# Nanobody edits against the archaeal UPF0235 protein DWC01_06630

Target sequence: MDLGRCLTSTLDGAVVLDVEVQPGSTRQGVTGYNKWRSRLCVAVRVEAKQGQANQALVHVLAAQFGIKVAQIEVSTGHRSKQKSLRITASTHTELLERMRVLVEAVQ

Starting nanobody (VHH): QLQLVESGGGLVQAGGSLRLSCTASGSPYNMGWFRQGPGKEREFVAVIRVADGSTYYVDSVKGRFTISRDNAKNTLYLQMNSLKSEDTAVYYCAAGVGGSDDEDYWGKGTRVTVSS

Predicted starting complex, target first:
């Protein structure tokens, strides 16, 4: 599984995670990995309007990664289904392992 | 407005080989192949990232199919070896183009039939 393609280490020690968000879903959480776009797939129950999806995304991923909400934020794509998140609480290796577990659990 | 033109499909015996081609206009950030077999949903086959040439394949074709790209001709290839009847499908060239939301473009497809 080539999950590392959605993670980028920054020079200041953060990790950037590329995601694809499905708002208005009956599911909430990591739903898979898009091999075509190299993005982690994440569903949120809220509809896509005025920042609600971004807040839900941050809370859902903070819970699934076991980190605090303050340690994860949307950095690009605020009005797009393709978003990037900046994460300051975990290393590239730690996040990769956690994502592998989450993606395997839903396959 | 990216245009994709596939070619190279046909009828081949199991164990044989085919090479698919796709000529693209524009400047996609990735290119790849999907396929749709009889009675099945369209499925991912392979992708190549234009920037660094890295590739990824669905497990069922690893070791048998090779995706490549000729940057000078803006042409994508899929070399299909050791073909099986399960590979029978319409094969679609696909390209991803950046924008406000990334856009995917699809060719019309080229039919591959693998006879036993």
């Amino acid at each position: 599984m080539d999950l590392g393609r959605c993670l980028t280490s920054t020079l200041d020690g953060a990790v950037v995670l590329d995601v694809e968000v499905q708002p208005g879903s009956t599911r909430q959480g990591v739903t898979g990995y898009n091999k075509w776009r190299s993005r982690l797939c994440v569903a949120v129950r809220v509809e896509a309007k005025q920042g609600q999806a971004n807040q839900a995304l941050v809370h859902v991923l903070a819970a699934q990664f076991g980190i605090k909400v303050a340690q994860i934020e949307v950095s690009t794509g605020h009005r797009s289904k393709q978003k990037s998140l900046r994460i300051t609480a975990s290393t590239h290796t730690e996040l990769l392992e956690r994502m592998r577990v989450l993606v395997e659990a839903v396959q | 407005q990216l245009q994709l033109v596939e070619s190279g499909g046909g009828l081949v015996q199991a164990g044989g080989s085919l090479r698919l081609s796709c000529t693209a206009s524009g400047s996609p950030y990735n290119m790849g192949w999907f396929r749709q077999g009889p009675g099945k949903e369209r499925e991912f086959v392979a992708v190549i990232r234009v920037a660094d040439g890295s590739t990824y394949y669905v497990d069922s074709v690893k070791g048998r199919f090779t995706i490549s790209r000729d940057n000078a001709k803006n042409t994508l290839y899929l070399q299909m070896n050791s073909l099986k009847s399960e590979d029978t499908a319409v094969y679609y060239c696909a390209a991803g183009v950046g924008g406000s939301d990334d856009e995917d473009y699809w060719g019309k497809g080229t039919r591959v039939t693998v006879s036993s």

The site on DWC01_06630 includes R5 in a helix, the loop K35–R37 and the strand residues S38 and R39 that follow it. It also takes in D18 and a stretch of strand and loop between T76 and S84. Numbering runs sequentially along each chain, without an antibody scheme.

All structures and outcomes here are computed, and none has been confirmed by experiment. Each variant makes one edit to the parent, the best design so far. Target residues are marked as such below, and all others belong to the binder.

## The binding loops and their supporting strands

What does S100Y do in CDR3, the third binding loop? Predicted affinity stays about the same, and the parent is retained. Tyrosine adds a large aromatic ring, but neither design is placed reliably on the target, so no contacts can be assigned.

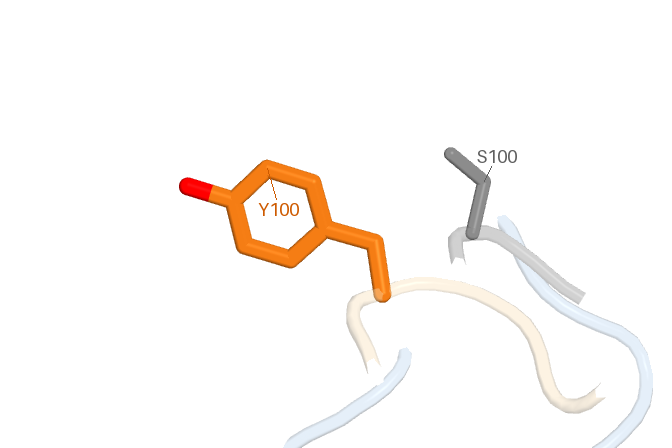
S100Y, with the old side chain in gray and the new in orange; target residues, blue in other close-ups, are too distant to be drawn. Each close-up shows one of several predicted models, with close polar atoms joined by dashes; the text follows the consensus of the predictions, so the two can differ.

How does G32I fare, in the strand just after CDR1? It is predicted to weaken binding, so glycine stays. A branched side chain may be hard to accommodate here, although both binding poses are too uncertain to show this.

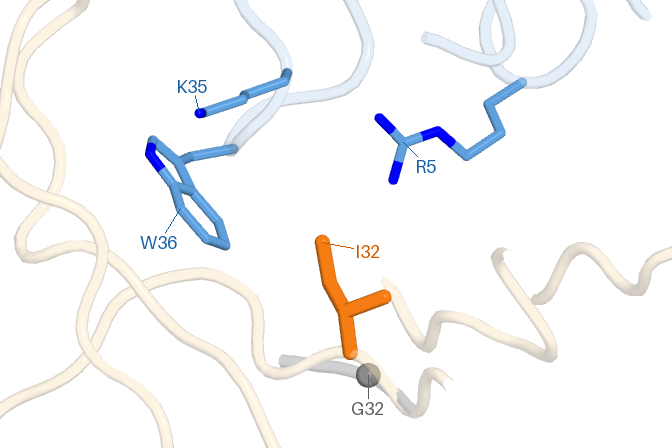
G32I near target R5, K35 and W36, with the parent laid onto the variant's pose.

Does lengthening an acidic CDR3 side chain with D102E matter? Predicted affinity hardly moves, and the edit is dropped. Glutamate keeps the charge and adds one methylene group, and the binder's placement remains unresolved.

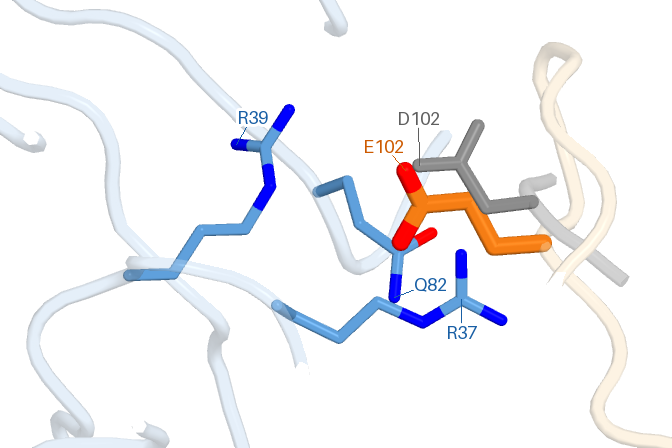
D102E with target R37, R39 and Q82.

What follows from R49W in CDR2? Predicted affinity falls, and arginine is kept. A flexible, positive side chain gives way to a rigid aromatic one, but without a dependable pose the loss cannot be traced to a contact.

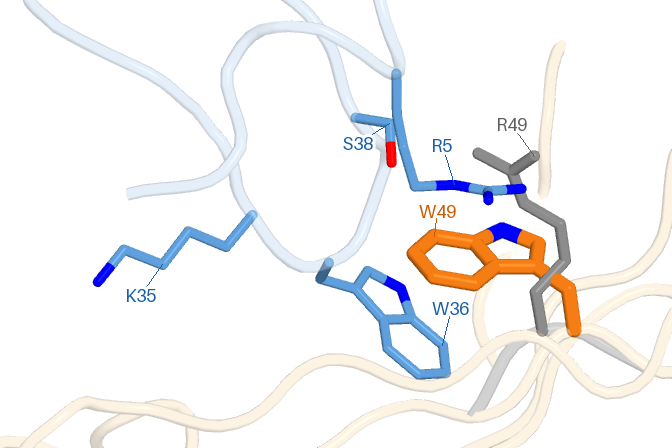
R49W with target R5, K35, W36 and S38.

What about A94I, at the base of CDR3? It leaves predicted binding essentially unchanged and is set aside. With or without the extra hydrocarbon, the way the proteins meet is uncertain.

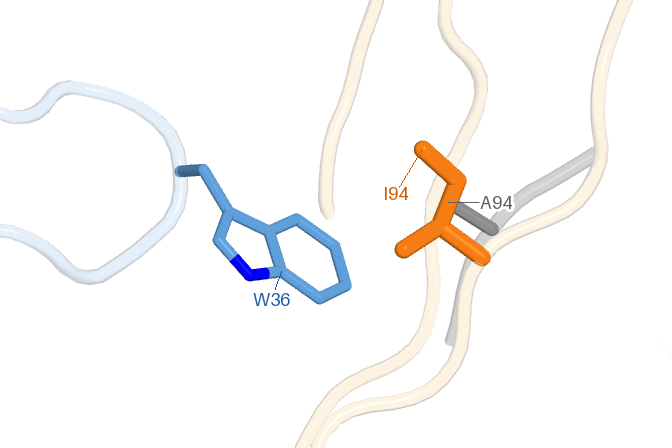
A94I beside target W36.

How does CDR1 respond to N30R? The edit is predicted to strengthen binding greatly, and this variant becomes the parent. The previously uncertain complex now has a defined pose, in which R30 lies against target W36 and hydrogen-bonds to its backbone. Arginine's long stem and hydrogen-bonding tip probably suit this double role well enough to outweigh the nearby positive charge of target R37.

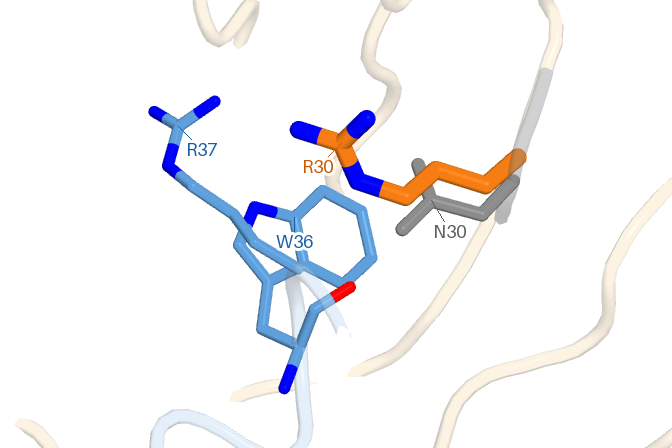
N30R with target W36 and R37.

## Around target K35–R39 and R5

What happens when D102W puts an aromatic ring in CDR3? Predicted affinity falls sharply, and the edit is rejected. In the parent, D102 forms a salt bridge with target R37, whereas the variant has no reliable pose at all. Loss of the charge, added bulk or both could be responsible.

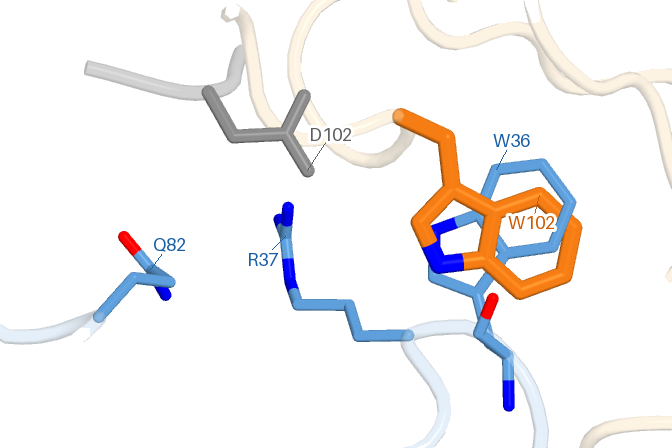
D102W laid onto the parent's pose, with target W36, R37 and Q82.

Does one more carbon matter in V47L, at the start of CDR2? The edit is predicted to weaken binding, so valine remains. Both side chains rest against target W36, but in the variant the framework residue F44 loses its packing with target K35 and W36. R49 gains contact with target R5. Leucine's shape may shift the target loop away from F44, at a cost the new contact does not repay.

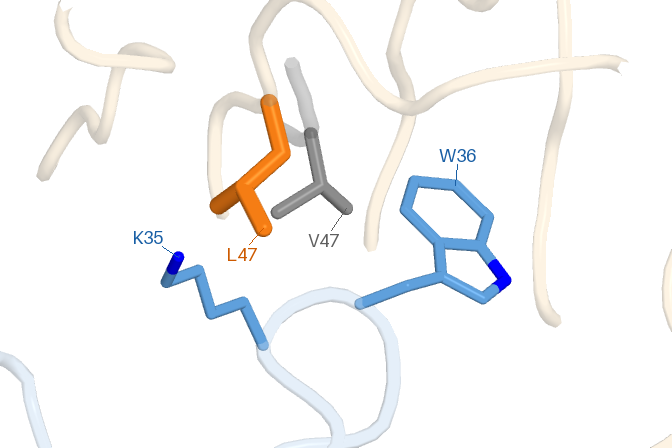
V47L with target K35 and W36.

What comes of G99P, in the middle of CDR3? Predicted affinity rises, and proline is carried forward. G99 only grazes target R39 and Q82, while the backbone of P99 hydrogen-bonds to target R39. The salt bridge to target R37 passes from D102 to D101, which also gains a backbone hydrogen bond to that arginine. Proline restricts the backbone far more than glycine does, and plausibly holds the loop in a shape suited to these bonds.

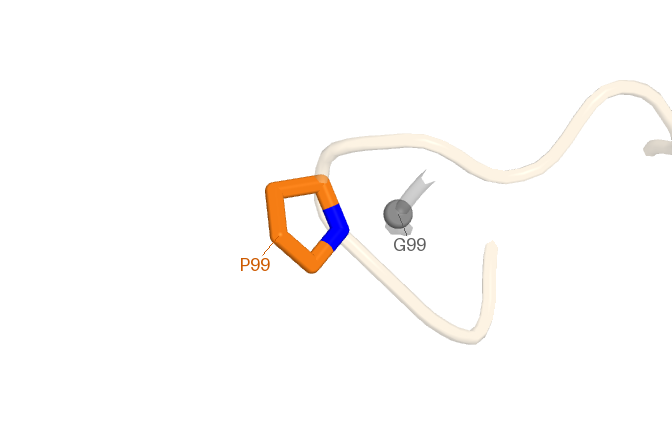
G99P, with no target residue near enough to be drawn.

What does trimming CDR1 with R30A do? It is predicted to weaken binding, and the parent stands. Alanine scarcely reaches target W36, giving up arginine's packing and its hydrogen bond to the target backbone. D101 also loses its salt bridge with target R37, though the S100 backbone gains a hydrogen bond to target S80. Together with N30R, this suggests that position 30 benefits from arginine's reach.

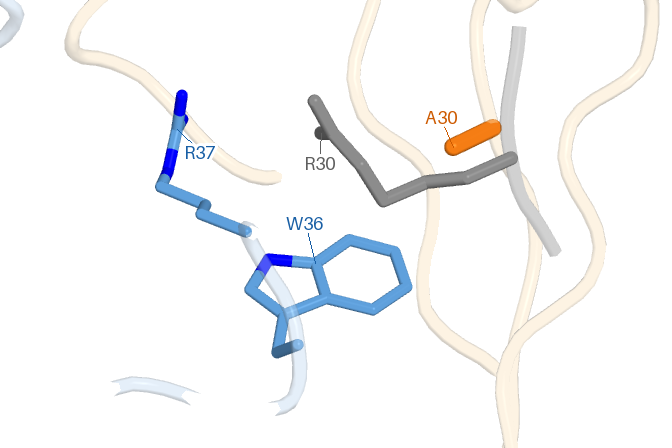
R30A with target W36 and R37.

How does the charge reversal R49E play out in CDR2? Predicted affinity falls steeply, so it is discarded. R49 sits near the like-charged target R5 and hydrogen-bonds to target S38. Glutamate makes a salt bridge with target R5, but the bond to target S38 disappears, as does the one from the P99 backbone to target R39. Since tryptophan also fares poorly here, arginine may support an arrangement worth more than one matched charge pair.

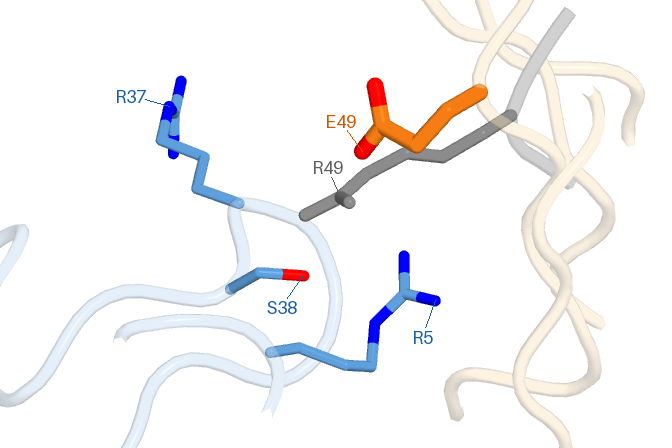
R49E with target R5, R37 and S38.

What if position 47 grows much larger, with V47W? Predicted affinity holds about level, and valine is retained. Tryptophan keeps the packing with target W36, extends it to target R5 and hydrogen-bonds to the backbone of target K35. Elsewhere, the D102 backbone gains a hydrogen bond to target R37, while S54 loses one to target R5. The added contacts bring no net benefit, and size alone cannot explain the leucine result.

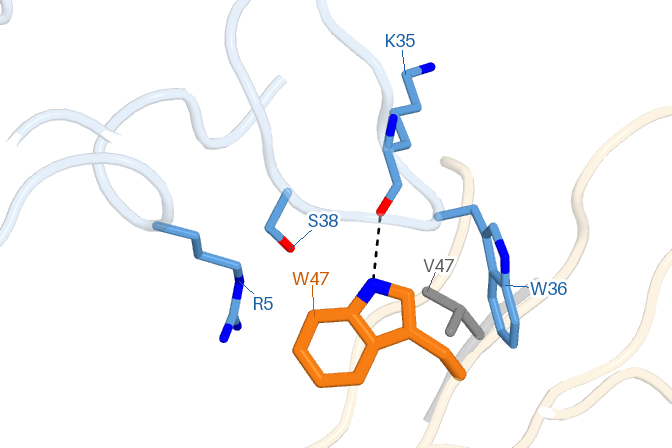
V47W with target R5, K35, W36 and S38.

How does the base of CDR3 take A95V? The edit is predicted to weaken binding and is left behind. Alanine and valine both make only glancing contact with target W36. Farther away, D59 gains a salt bridge with target K35 and D101 loses its own with target R37, so the effect may be indirect, through the set of the loop.

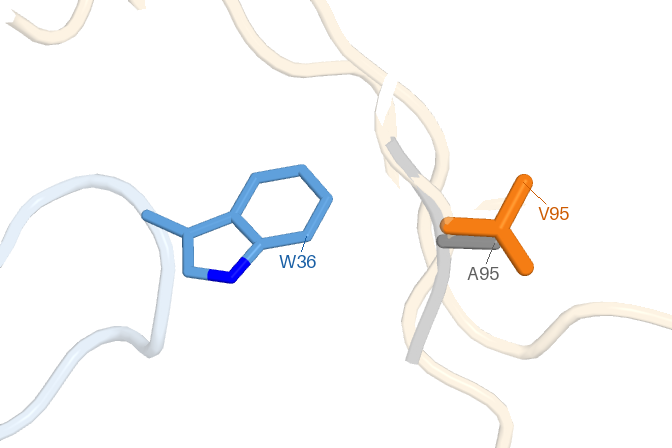
A95V beside target W36.

## CDR3 and CDR2 across the target surface

What does S100Y do in a parent carrying R30 and P99? This time predicted affinity rises, and the variant becomes the parent. Serine merely brushes target R39, S80 and Q82. Tyrosine packs against target R39, T76, Q82, K83 and S84, hydrogen-bonds to target S84 and uses its backbone to bond to target S80.

These gains appear to outweigh the loss of the hydrogen bond from R30 to the backbone of target W36. The same edit is neutral in the starting design, which suggests that the ring helps only once the rest of the binder positions it.

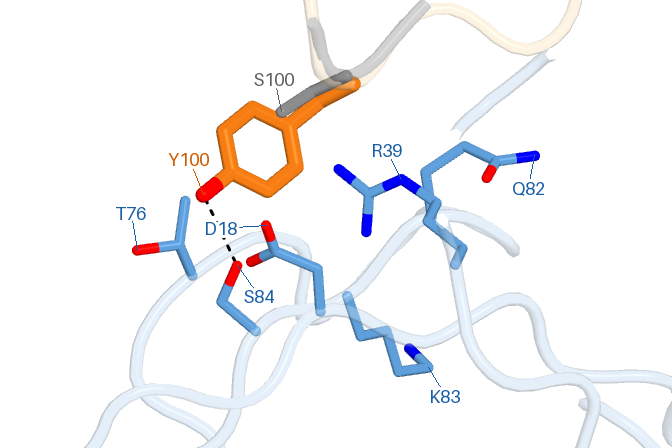
S100Y with target D18, R39, T76, Q82, K83 and S84.

Does S54Q, a longer polar side chain in CDR2, change anything? Predicted binding is much as before, and serine stays. Glutamine turns a marginal contact with target R5 into a hydrogen bond, and R49 no longer lies close to that positive charge. The new bond may simply replace similar bonds to water.

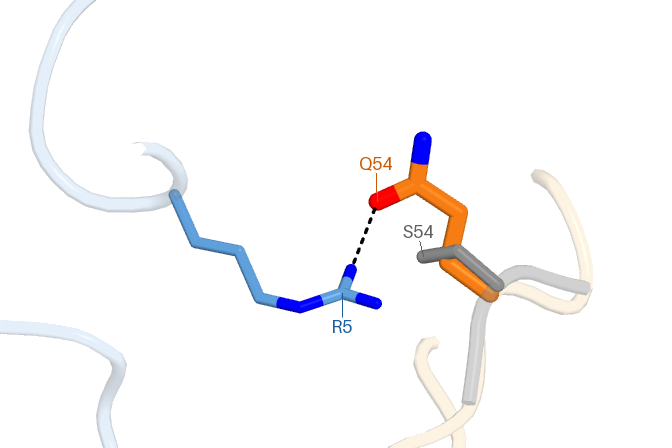
S54Q beside target R5.

What is the effect of E103H in CDR3? It is predicted to weaken binding severely and is not kept. E103 has little contact with target R37, yet with histidine the binder can no longer be placed with confidence. Direct contacts do not explain this. The acid might help shape CDR3 or complement the positive charge of the site.

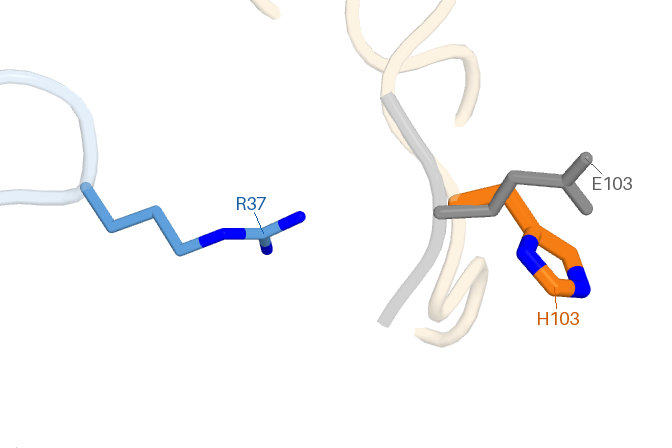
E103H laid onto the parent's pose, with target R37.

How does P99W compare with its parent? Predicted affinity falls, leaving proline in place. Tryptophan preserves the backbone hydrogen bond to target R39 and adds packing with target D18 and R39, while the D102 backbone gains a bond to target R37. However, Y100 loses its packing with target R39. The two rings may compete for that surface, and the loop may also miss proline's rigidity.

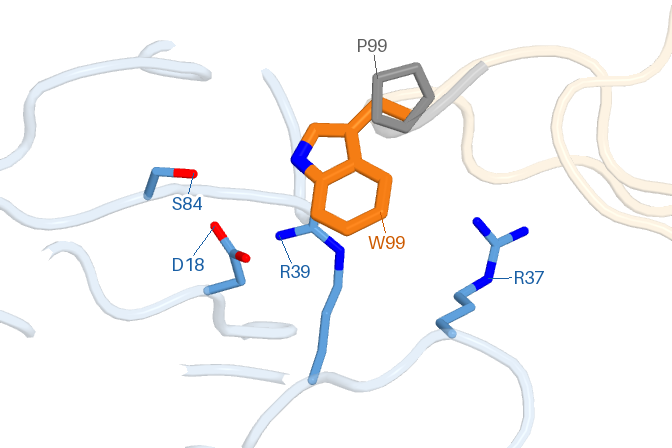
P99W with target D18, R37, R39 and S84.

What does G96I do near the start of CDR3? It is predicted to strengthen binding and is adopted. Glycine hardly meets target W36, whereas isoleucine packs against both target W36 and R37, probably filling space that glycine leaves open.

The neighbors adjust too. R30 trades its packing with target W36 for hydrogen bonds to that residue's backbone and to target S38, and the T55 backbone bonds to target R5. The close like-charge pairings of R30 with target R37 and R49 with target R5 disappear, which may also contribute.

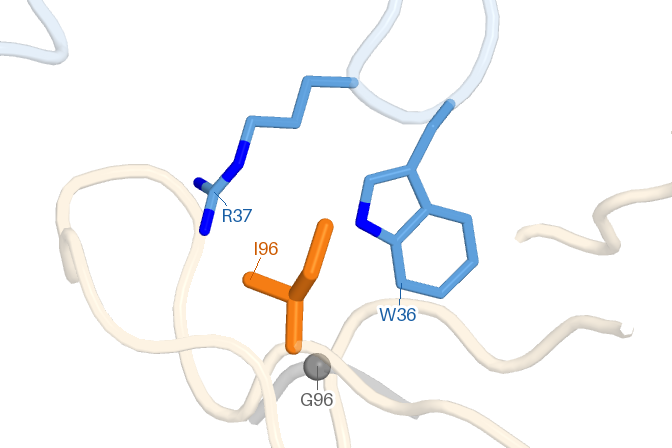
G96I with target W36 and R37.

## The interface as a whole

The best design of the series carries N30R, G96I, G99P and S100Y. Its modelled interface is confident, and its predicted affinity is far above that of the start.

Final sequence: QLQLVESGGGLVQAGGSLRLSCTASGSPYRMGWFRQGPGKEREFVAVIRVADGSTYYVDSVKGRFTISRDNAKNTLYLQMNSLKSEDTAVYYCAAIVGPYDDEDYWGKGTRVTVSS

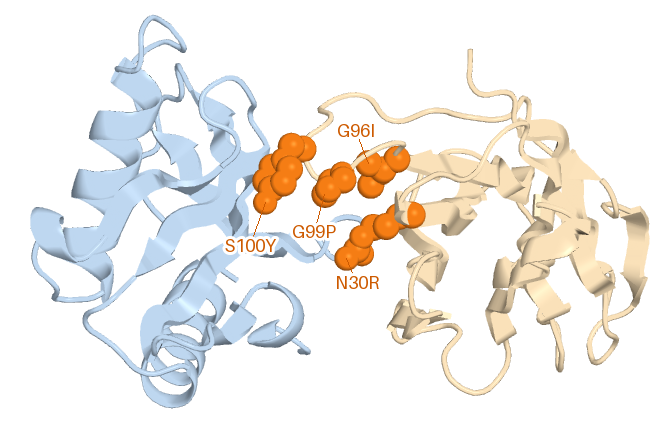
The final complex, with the target in pale blue, the binder in pale orange and side chains that differ from the start as orange spheres.

The predictions favor a binder that surrounds target W36 with aromatic and aliphatic side chains, here F34, F44, V47, A94 and I96, while Y56 lies against target R5 and K35. At position 30 they favor arginine, which is long enough to hydrogen-bond to the target loop's backbone. In CDR3 they favor a constraining proline at 99 and, once the pose is established, a tyrosine at 100 to cover target T76 and Q82–S84.

They also favor keeping the acidic stretch of CDR3. D104 forms a salt bridge with target R37 and hydrogen-bonds to target W36. The D101 and D102 backbones bond to target R37, and D102 also engages target S80–Q82.

The edits most to avoid, by these predictions, are D102W, E103H and R49E. Tryptophan at 49 or 99, alanine at 30, isoleucine at 32, leucine at 47 and valine at 95 are also disfavored. Added bulk is expected to pay at particular positions, such as 96 and 100, where it meets target surface that a smaller residue leaves uncovered.